Client: The target is a Pvc16 N-terminal domain-containing protein from Archaea.

Target sequence: MAVLRDVGLSLKKLLQQKITELSQENSIIFESPADIEPTANPRLSIFLYQVAENTYLRNTGSEPVNTDRMRYPPLTLDLHYIFTPYHQNREIELIILERLMQVFHDNPVIRDAMLEGSLKESGNDEIRIVSNNLKLEEISQLWERFPNKAFKISISYILTPVRIPSEKEPVKVAKVKEKDIRVLVTDTVR

Starting minibinder: GKKDKEEAERAFERFVDRMLRKIERAARKAGKKNPKAYEAAEDFNFLAAVMLRMFKKAENAEEIENVRRQFEDFIEYYLRKLEELAQ

Predicted complex (target, then binder):
Amino acid sequence: MAVLRDVGLSLKKLLQQKITELSQENSIIFESPADIEPTANPRLSIFLYQVAENTYLRNTGSEPVNTDRMRYPPLTLDLHYIFTPYHQNREIELIILERLMQVFHDNPVIRDAMLEGSLKESGNDEIRIVSNNLKLEEISQLWERFPNKAFKISISYILTPVRIPSEKEPVKVAKVKEKDIRVLVTDTVR
Amino acid sequence: GKKDKEEAERAFERFVDRMLRKIERAARKAGKKNPKAYEAAEDFNFLAAVMLRMFKKAENAEEIENVRRQFEDFIEYYLRKLEELAQ
């Protein structure tokens, strides 16, 4: 139902627990920097700027429901976020940014109690926070899309894998299906 | 330079080849005893796809090394997880 929302809430929970400057109500918002009014006074923007399907070469994603039914595979996503600190004092902006980087370095997997809402029931037992080192040109181009906003220091992370379950009913099968375990093939040069 | 990048690319490819084989062996061993190994291997594959895309985008040796370090961290995580599932 609300997988994308709940991933954002999980990020907020992790950051608010670990970063004093973000613990206050309304310190974290999910709006684009383009949409933040000067009077809103947030301390951090968590902006989901791209949702991409993760389509690695897979043979099957179906799982048995019982002896004669298989579950339709979920939609698996990579979520691209940009994090922008906000404060009147630039030193505090850098402190927020530094702490955020430290927290994600120390807690690179969102799991267990950090998973908000129905993420576990949706098949999201672990979600990894991956550093997304955007080049200056890439982040500058993104900021050009925020009309009349001064460029602000930001950092990007990708959250993956994020699964959205299918609402299709399990498929009836005639025989037992053996699940094949495969890792990405590296046979391009051998 | 261009030569430095090519050397880093070859080193990265050898590293990935070695580590993916190691993960695959661990996943097959764990899968014989614990069906959760299929879930772990699938998660690994999605994460590896992200790392390989970042490798393809890398423009110099330093960027390739940054991708390798991140890849090492999550490879170690999944090797430990698969070892635990095999017990």

Consultant: All structures and binding effects here are computed predictions, not measurements.

Client: What does Y to P at position 38 of the binder do?

Consultant: It is expected to reduce affinity sharply. Y38, in helix 2, rests against the target's I181, whereas the proline design cannot be placed reliably on the target. Proline lacks a backbone amide hydrogen, so it may disturb the helix. The starting sequence remains the baseline.

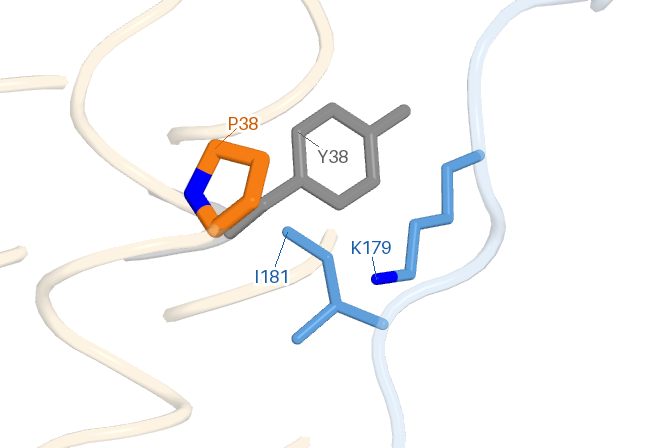
Y to P at position 38 near the target's K179 and I181, with the old side chain gray, the new one orange and target residues blue. In every panel, a dashed line is a polar contact in that particular model; the discussion ignores those that don't recur across predictions.

Client: How about D to F at position 43 with L to Y at position 47?

Consultant: Predicted binding is greatly reduced, so both are dropped. In helix 2, D43 forms a salt bridge with the target's R163, and L47 lies against its R128 and T160. With both swaps, no trustworthy binding arrangement emerges. Two aromatic rings may crowd this surface, though either could be responsible.

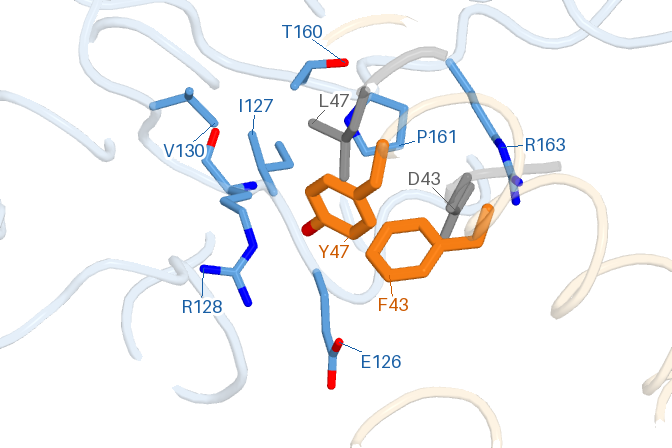
D to F at position 43 and L to Y at position 47, with the target's R128, T160, P161 and R163.

Client: And E to R at position 39?

Consultant: That is predicted to boost binding. E39, in helix 2, sits near two target acids, E63 and D125. Arginine forms a salt bridge with that E63 and hydrogen-bonds to the target's G123 backbone. Relieving acid-to-acid repulsion probably outweighs lying against the target's positive R163. R39 joins the baseline.

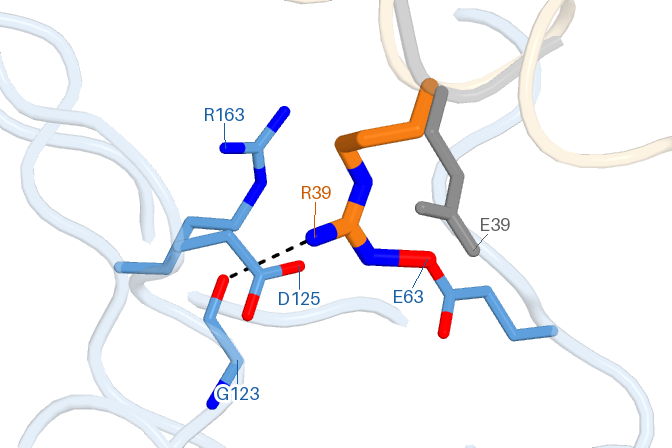
E to R at position 39, with the target's E63, G123, D125 and R163.

Client: What about D to L at position 17 with D to E at position 43?

Consultant: The pair is expected to reduce affinity substantially and is discarded. Position 17, in helix 1, loses only a faint touch on the target's T186, and binder L52 leaves the target's V189. E43 keeps the same partners as D43, so the contacts don't explain so large a drop.

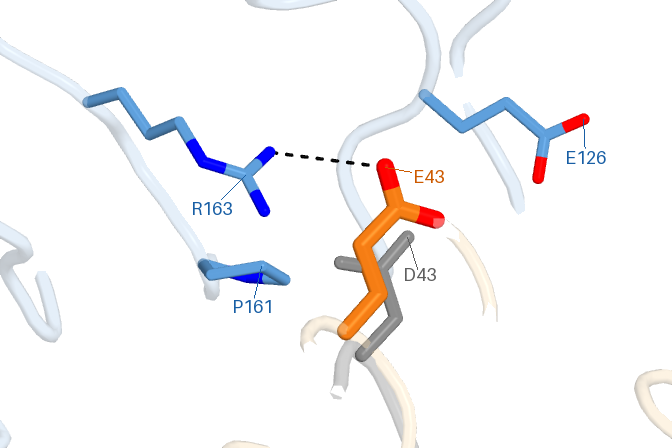
D to E at position 43, with the target's E126, P161 and R163.

Client: Take A to S at position 27 and Y to E at position 77.

Consultant: Predicted binding falls steeply, and the baseline stands. A27, in helix 1, touches the target's I181, a contact serine loses. Y77, in helix 3, lies against the target's V109 and E126 and hydrogen-bonds to R111 and E126. Glutamate trades all that for a salt bridge to the target's R128, while binder Q70 leaves target S131. Losing the ring is a plausible cause, but the swaps aren't separated.

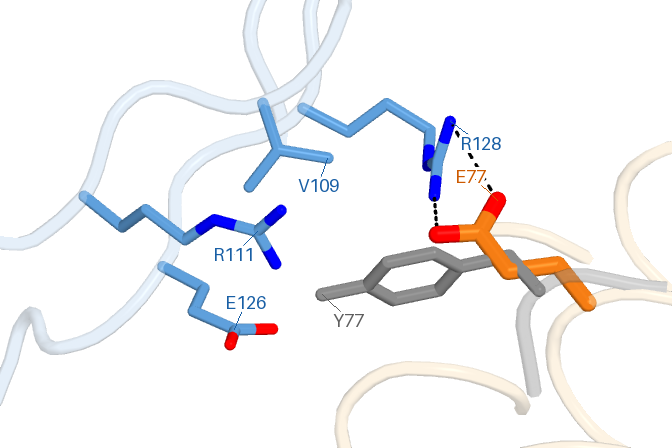
Y to E at position 77, with the target's V109, R111, E126 and R128.

Client: What comes of R to K at position 28 with K to R at position 32?

Consultant: Predicted binding is essentially unchanged, so neither is kept. These helix 1 residues only graze the target's I181 and E178, respectively, and their replacements make no lasting contact. Exchanging positive side chains at the fringe seems to matter little.

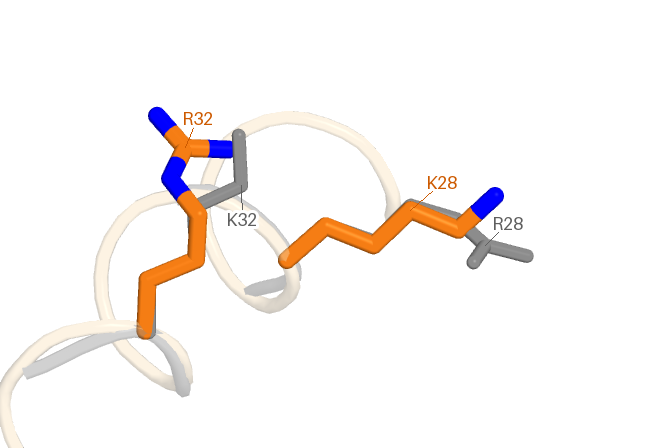
R to K at position 28 and K to R at position 32, with the old binder overlaid on the new pose and no target residue close enough to draw.

Client: And D to N at position 43 with E to D at position 59?

Consultant: Together they are expected to enhance affinity. Neutral N43 gives up the salt bridge to the target's R163 but hydrogen-bonds to both R163 and D125, and no longer presents a negative charge to its E126. In a binder loop, D59 forms a salt bridge with the target's K135, which E59 merely leans on.

The binder also shifts: its A49 and L52 meet target L57, its Y78 hydrogen-bonds to target E126, and R39 loses its salt bridge. Neither swap can take sole credit, and both join R39 in the baseline.

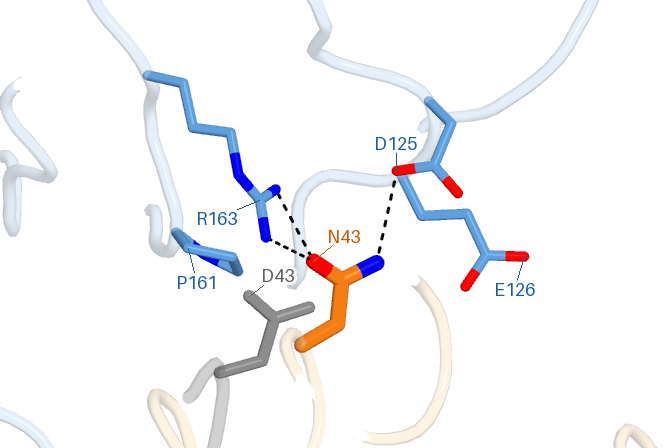
D to N at position 43, with the target's D125, E126, P161 and R163.

Client: How does D to Q at position 17 with L to Q at position 47 fare?

Consultant: It leaves predicted binding about level and isn't adopted. Either residue at 17 just brushes the target's R58. Q47 loses leucine's contact with the target's T160 but stays against R128 and hydrogen-bonds to it, perhaps an even trade.

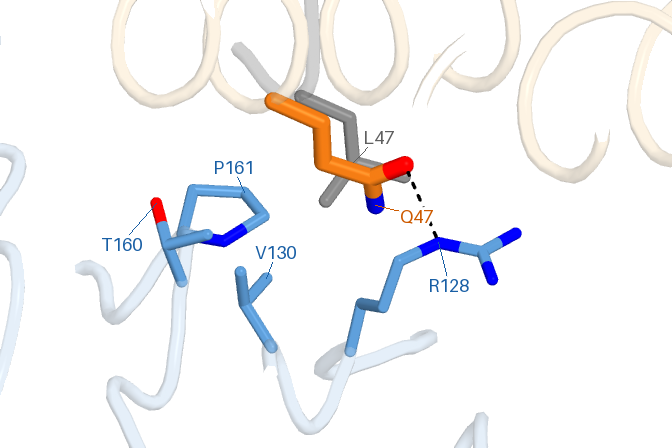
L to Q at position 47, with the target's R128, V130, T160 and P161.

Client: What about N to F at position 45?

Consultant: This swap is predicted to diminish binding, so N45 stays. In helix 2, the asparagine sits against the target's Y56, while phenylalanine reaches for I181 and V185. The binder shifts, and its A49 and L52 leave the target's L57. The new hydrophobic contacts apparently don't repay those lost.

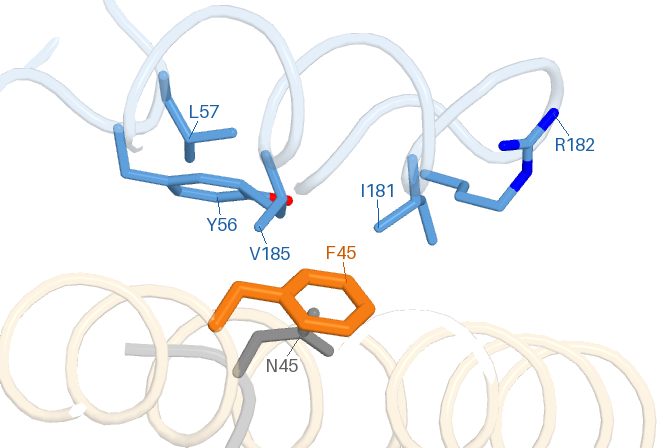
N to F at position 45, with the target's Y56, L57, I181 and V185.

Client: Consider L to W at position 20 with N to Q at position 66.

Consultant: No real change in affinity is expected, and the baseline holds. In helix 1, L20 touches the target's L57, whereas tryptophan lies against R58. In helix 3, the longer Q66 turns a marginal contact with target N133 into a hydrogen bond. The binder moves and loses other contacts with target Y56 and L57, so gains and losses may cancel.

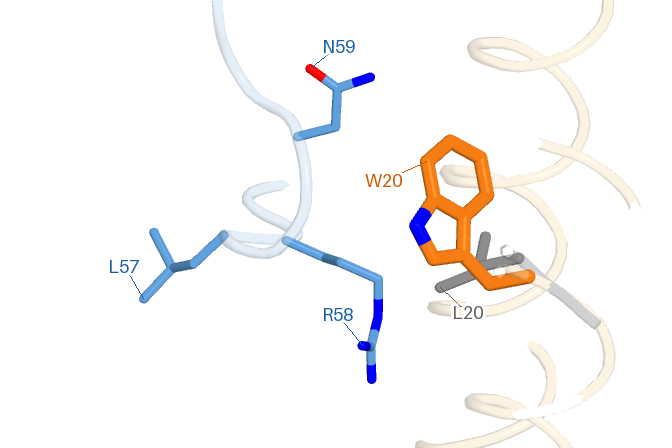
L to W at position 20, with the target's L57, R58 and N59.

Client: And R to Q at position 21 with V to Y at position 50?

Consultant: Predicted binding is heavily reduced, and both are set aside. Position 21, in helix 1, goes from no regular contact to skimming the target's R58. V50, in helix 2, sits loosely among the target's N54, D78, V130, I158 and T160. Tyrosine presses against V130 and I158, while binder Q70 loses contact with target S131. The ring may be too large here, though it isn't tested alone.

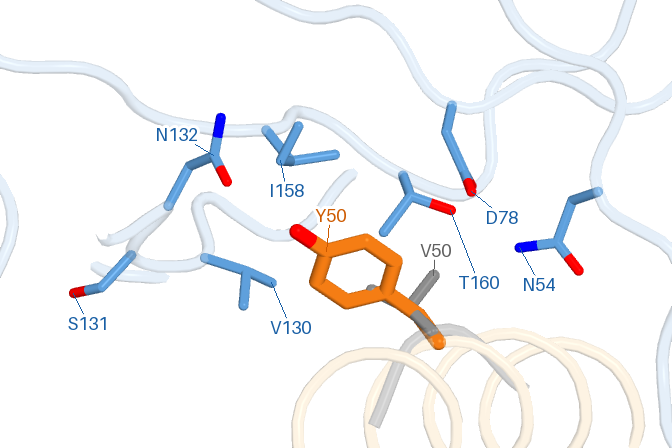
V to Y at position 50, with the target's N54, D78, V130, I158 and T160.

Client: What happens with L to M at position 47 and Q to P at position 70?

Consultant: They are predicted to diminish binding severely, so neither stays. M47 keeps the target's R128 but loses T160. Q70 lies against the target's S131 and hydrogen-bonds to its backbone; proline does neither, and the binder shifts. Since the design with Q47 tolerates losing T160, a proline inside helix 3 is the likelier cause.

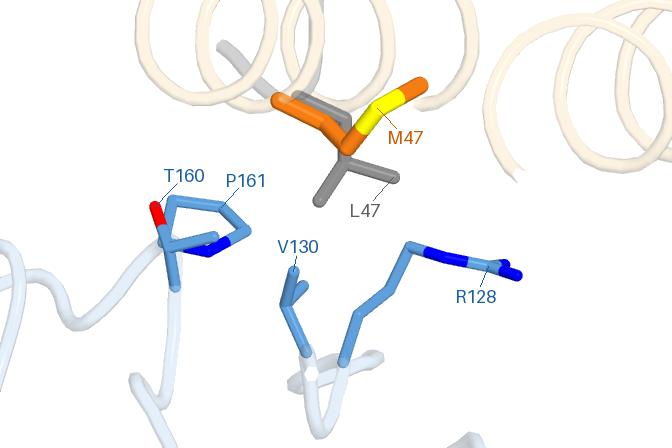
L to M at position 47, with the target's R128, V130, T160 and P161.

Client: How about R to E at position 39 with N to D at position 43?

Consultant: Restoring these original acids is expected to reduce affinity, so R39 and N43 remain. D43 regains its salt bridge to the target's R163, but both positions lose their hydrogen bonds, and the acids sit near the target's D125 and E126. The binder also slips away from target L57. This supports the idea that the patch disfavors negative charge.

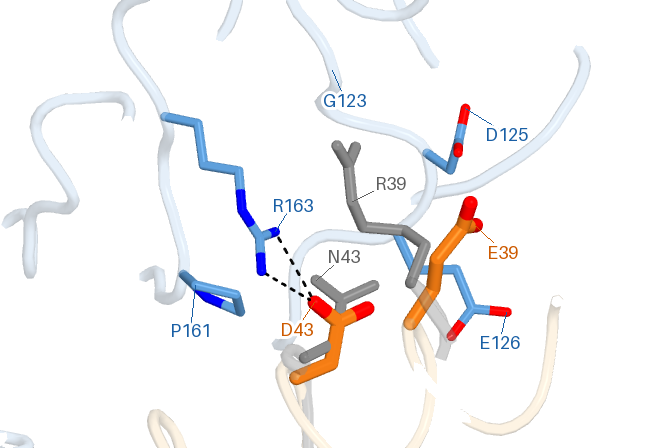
R to E at position 39 and N to D at position 43, with the target's G123, D125, E126 and R163.

Client: And R to K at position 21 with D to S at position 59?

Consultant: Predicted binding is much the same, as is the baseline. Neither residue at 21 engages the target steadily. S59 replaces the salt bridge to the target's K135 with a hydrogen bond, suggesting that this loop position needn't be charged.

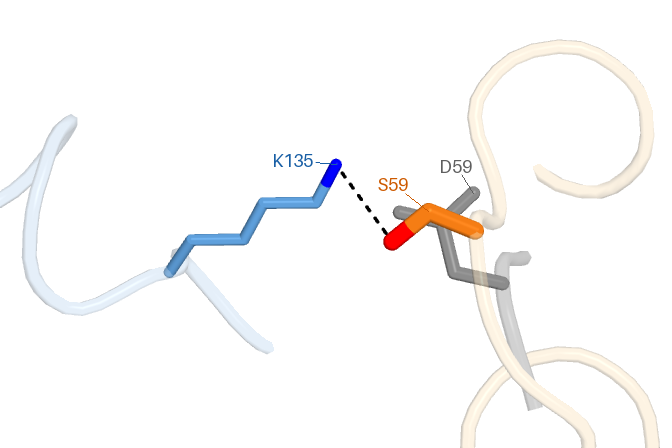
D to S at position 59, with the target's K135.

Client: What about Y to M at position 38 with D to E at position 59?

Consultant: Affinity is expected to stay about the same, so neither is retained. Y38 has no persistent target contact in this baseline, nor does methionine. Although the binder shifts, E59 keeps a salt bridge to the target's K135. That hints that N43 supplies more of the earlier gain than D59.

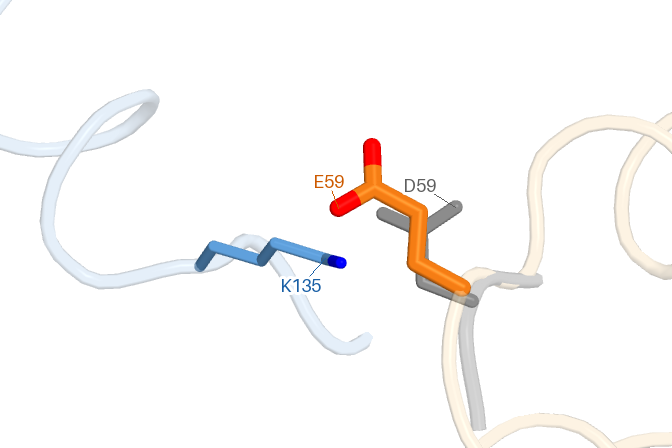
D to E at position 59, with the target's K135.

Client: Which design is best overall?

Consultant: The baseline carrying R39, N43 and D59. Its predicted binding is improved over the start, and its interface is modelled with confidence.

Final sequence: GKKDKEEAERAFERFVDRMLRKIERAARKAGKKNPKAYRAAENFNFLAAVMLRMFKKADNAEEIENVRRQFEDFIEYYLRKLEELAQ

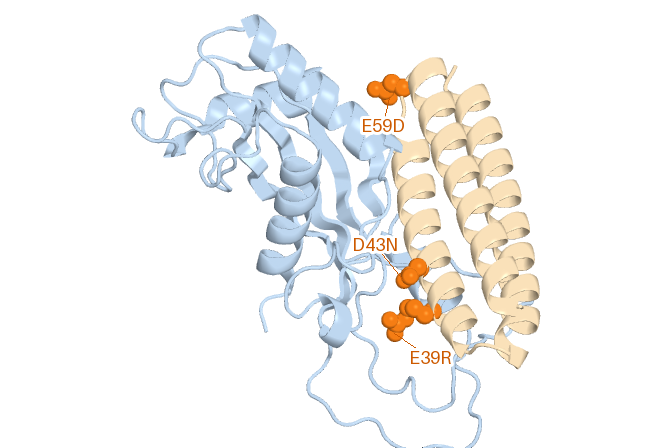
The final complex, with the target pale blue, the binder pale orange and side chains that differ from the start as orange spheres.

Client: So what does this target want from a binder?

Consultant: The predictions favor an interface carried by helices 2 and 3. Facing the target's G123, D125, E126 and R163, they prefer arginine at binder position 39 and a neutral amide at 43. They also favor keeping N45 against target Y56, leucine or glutamine at 47 against R128, a compact residue at 50, Q70 at S131 and Y77 at V109 and E126. Position 59 accepts an acid or serine beside target K135.

The binder's F46 lies against target N54, Y56, T76 and P161. Its E42, R53, K57, E63 and K81 form salt bridges with target R163, D78, E138, K135 and E126, respectively. None of these is varied, so their importance is inferred from contacts alone.

The predictions argue against helix prolines, acids at 39 and 43, and phenylalanine at 45. Less certainly, since they come in paired swaps, they also disfavor aromatic rings at 43, 47 or 50 and glutamate at 77.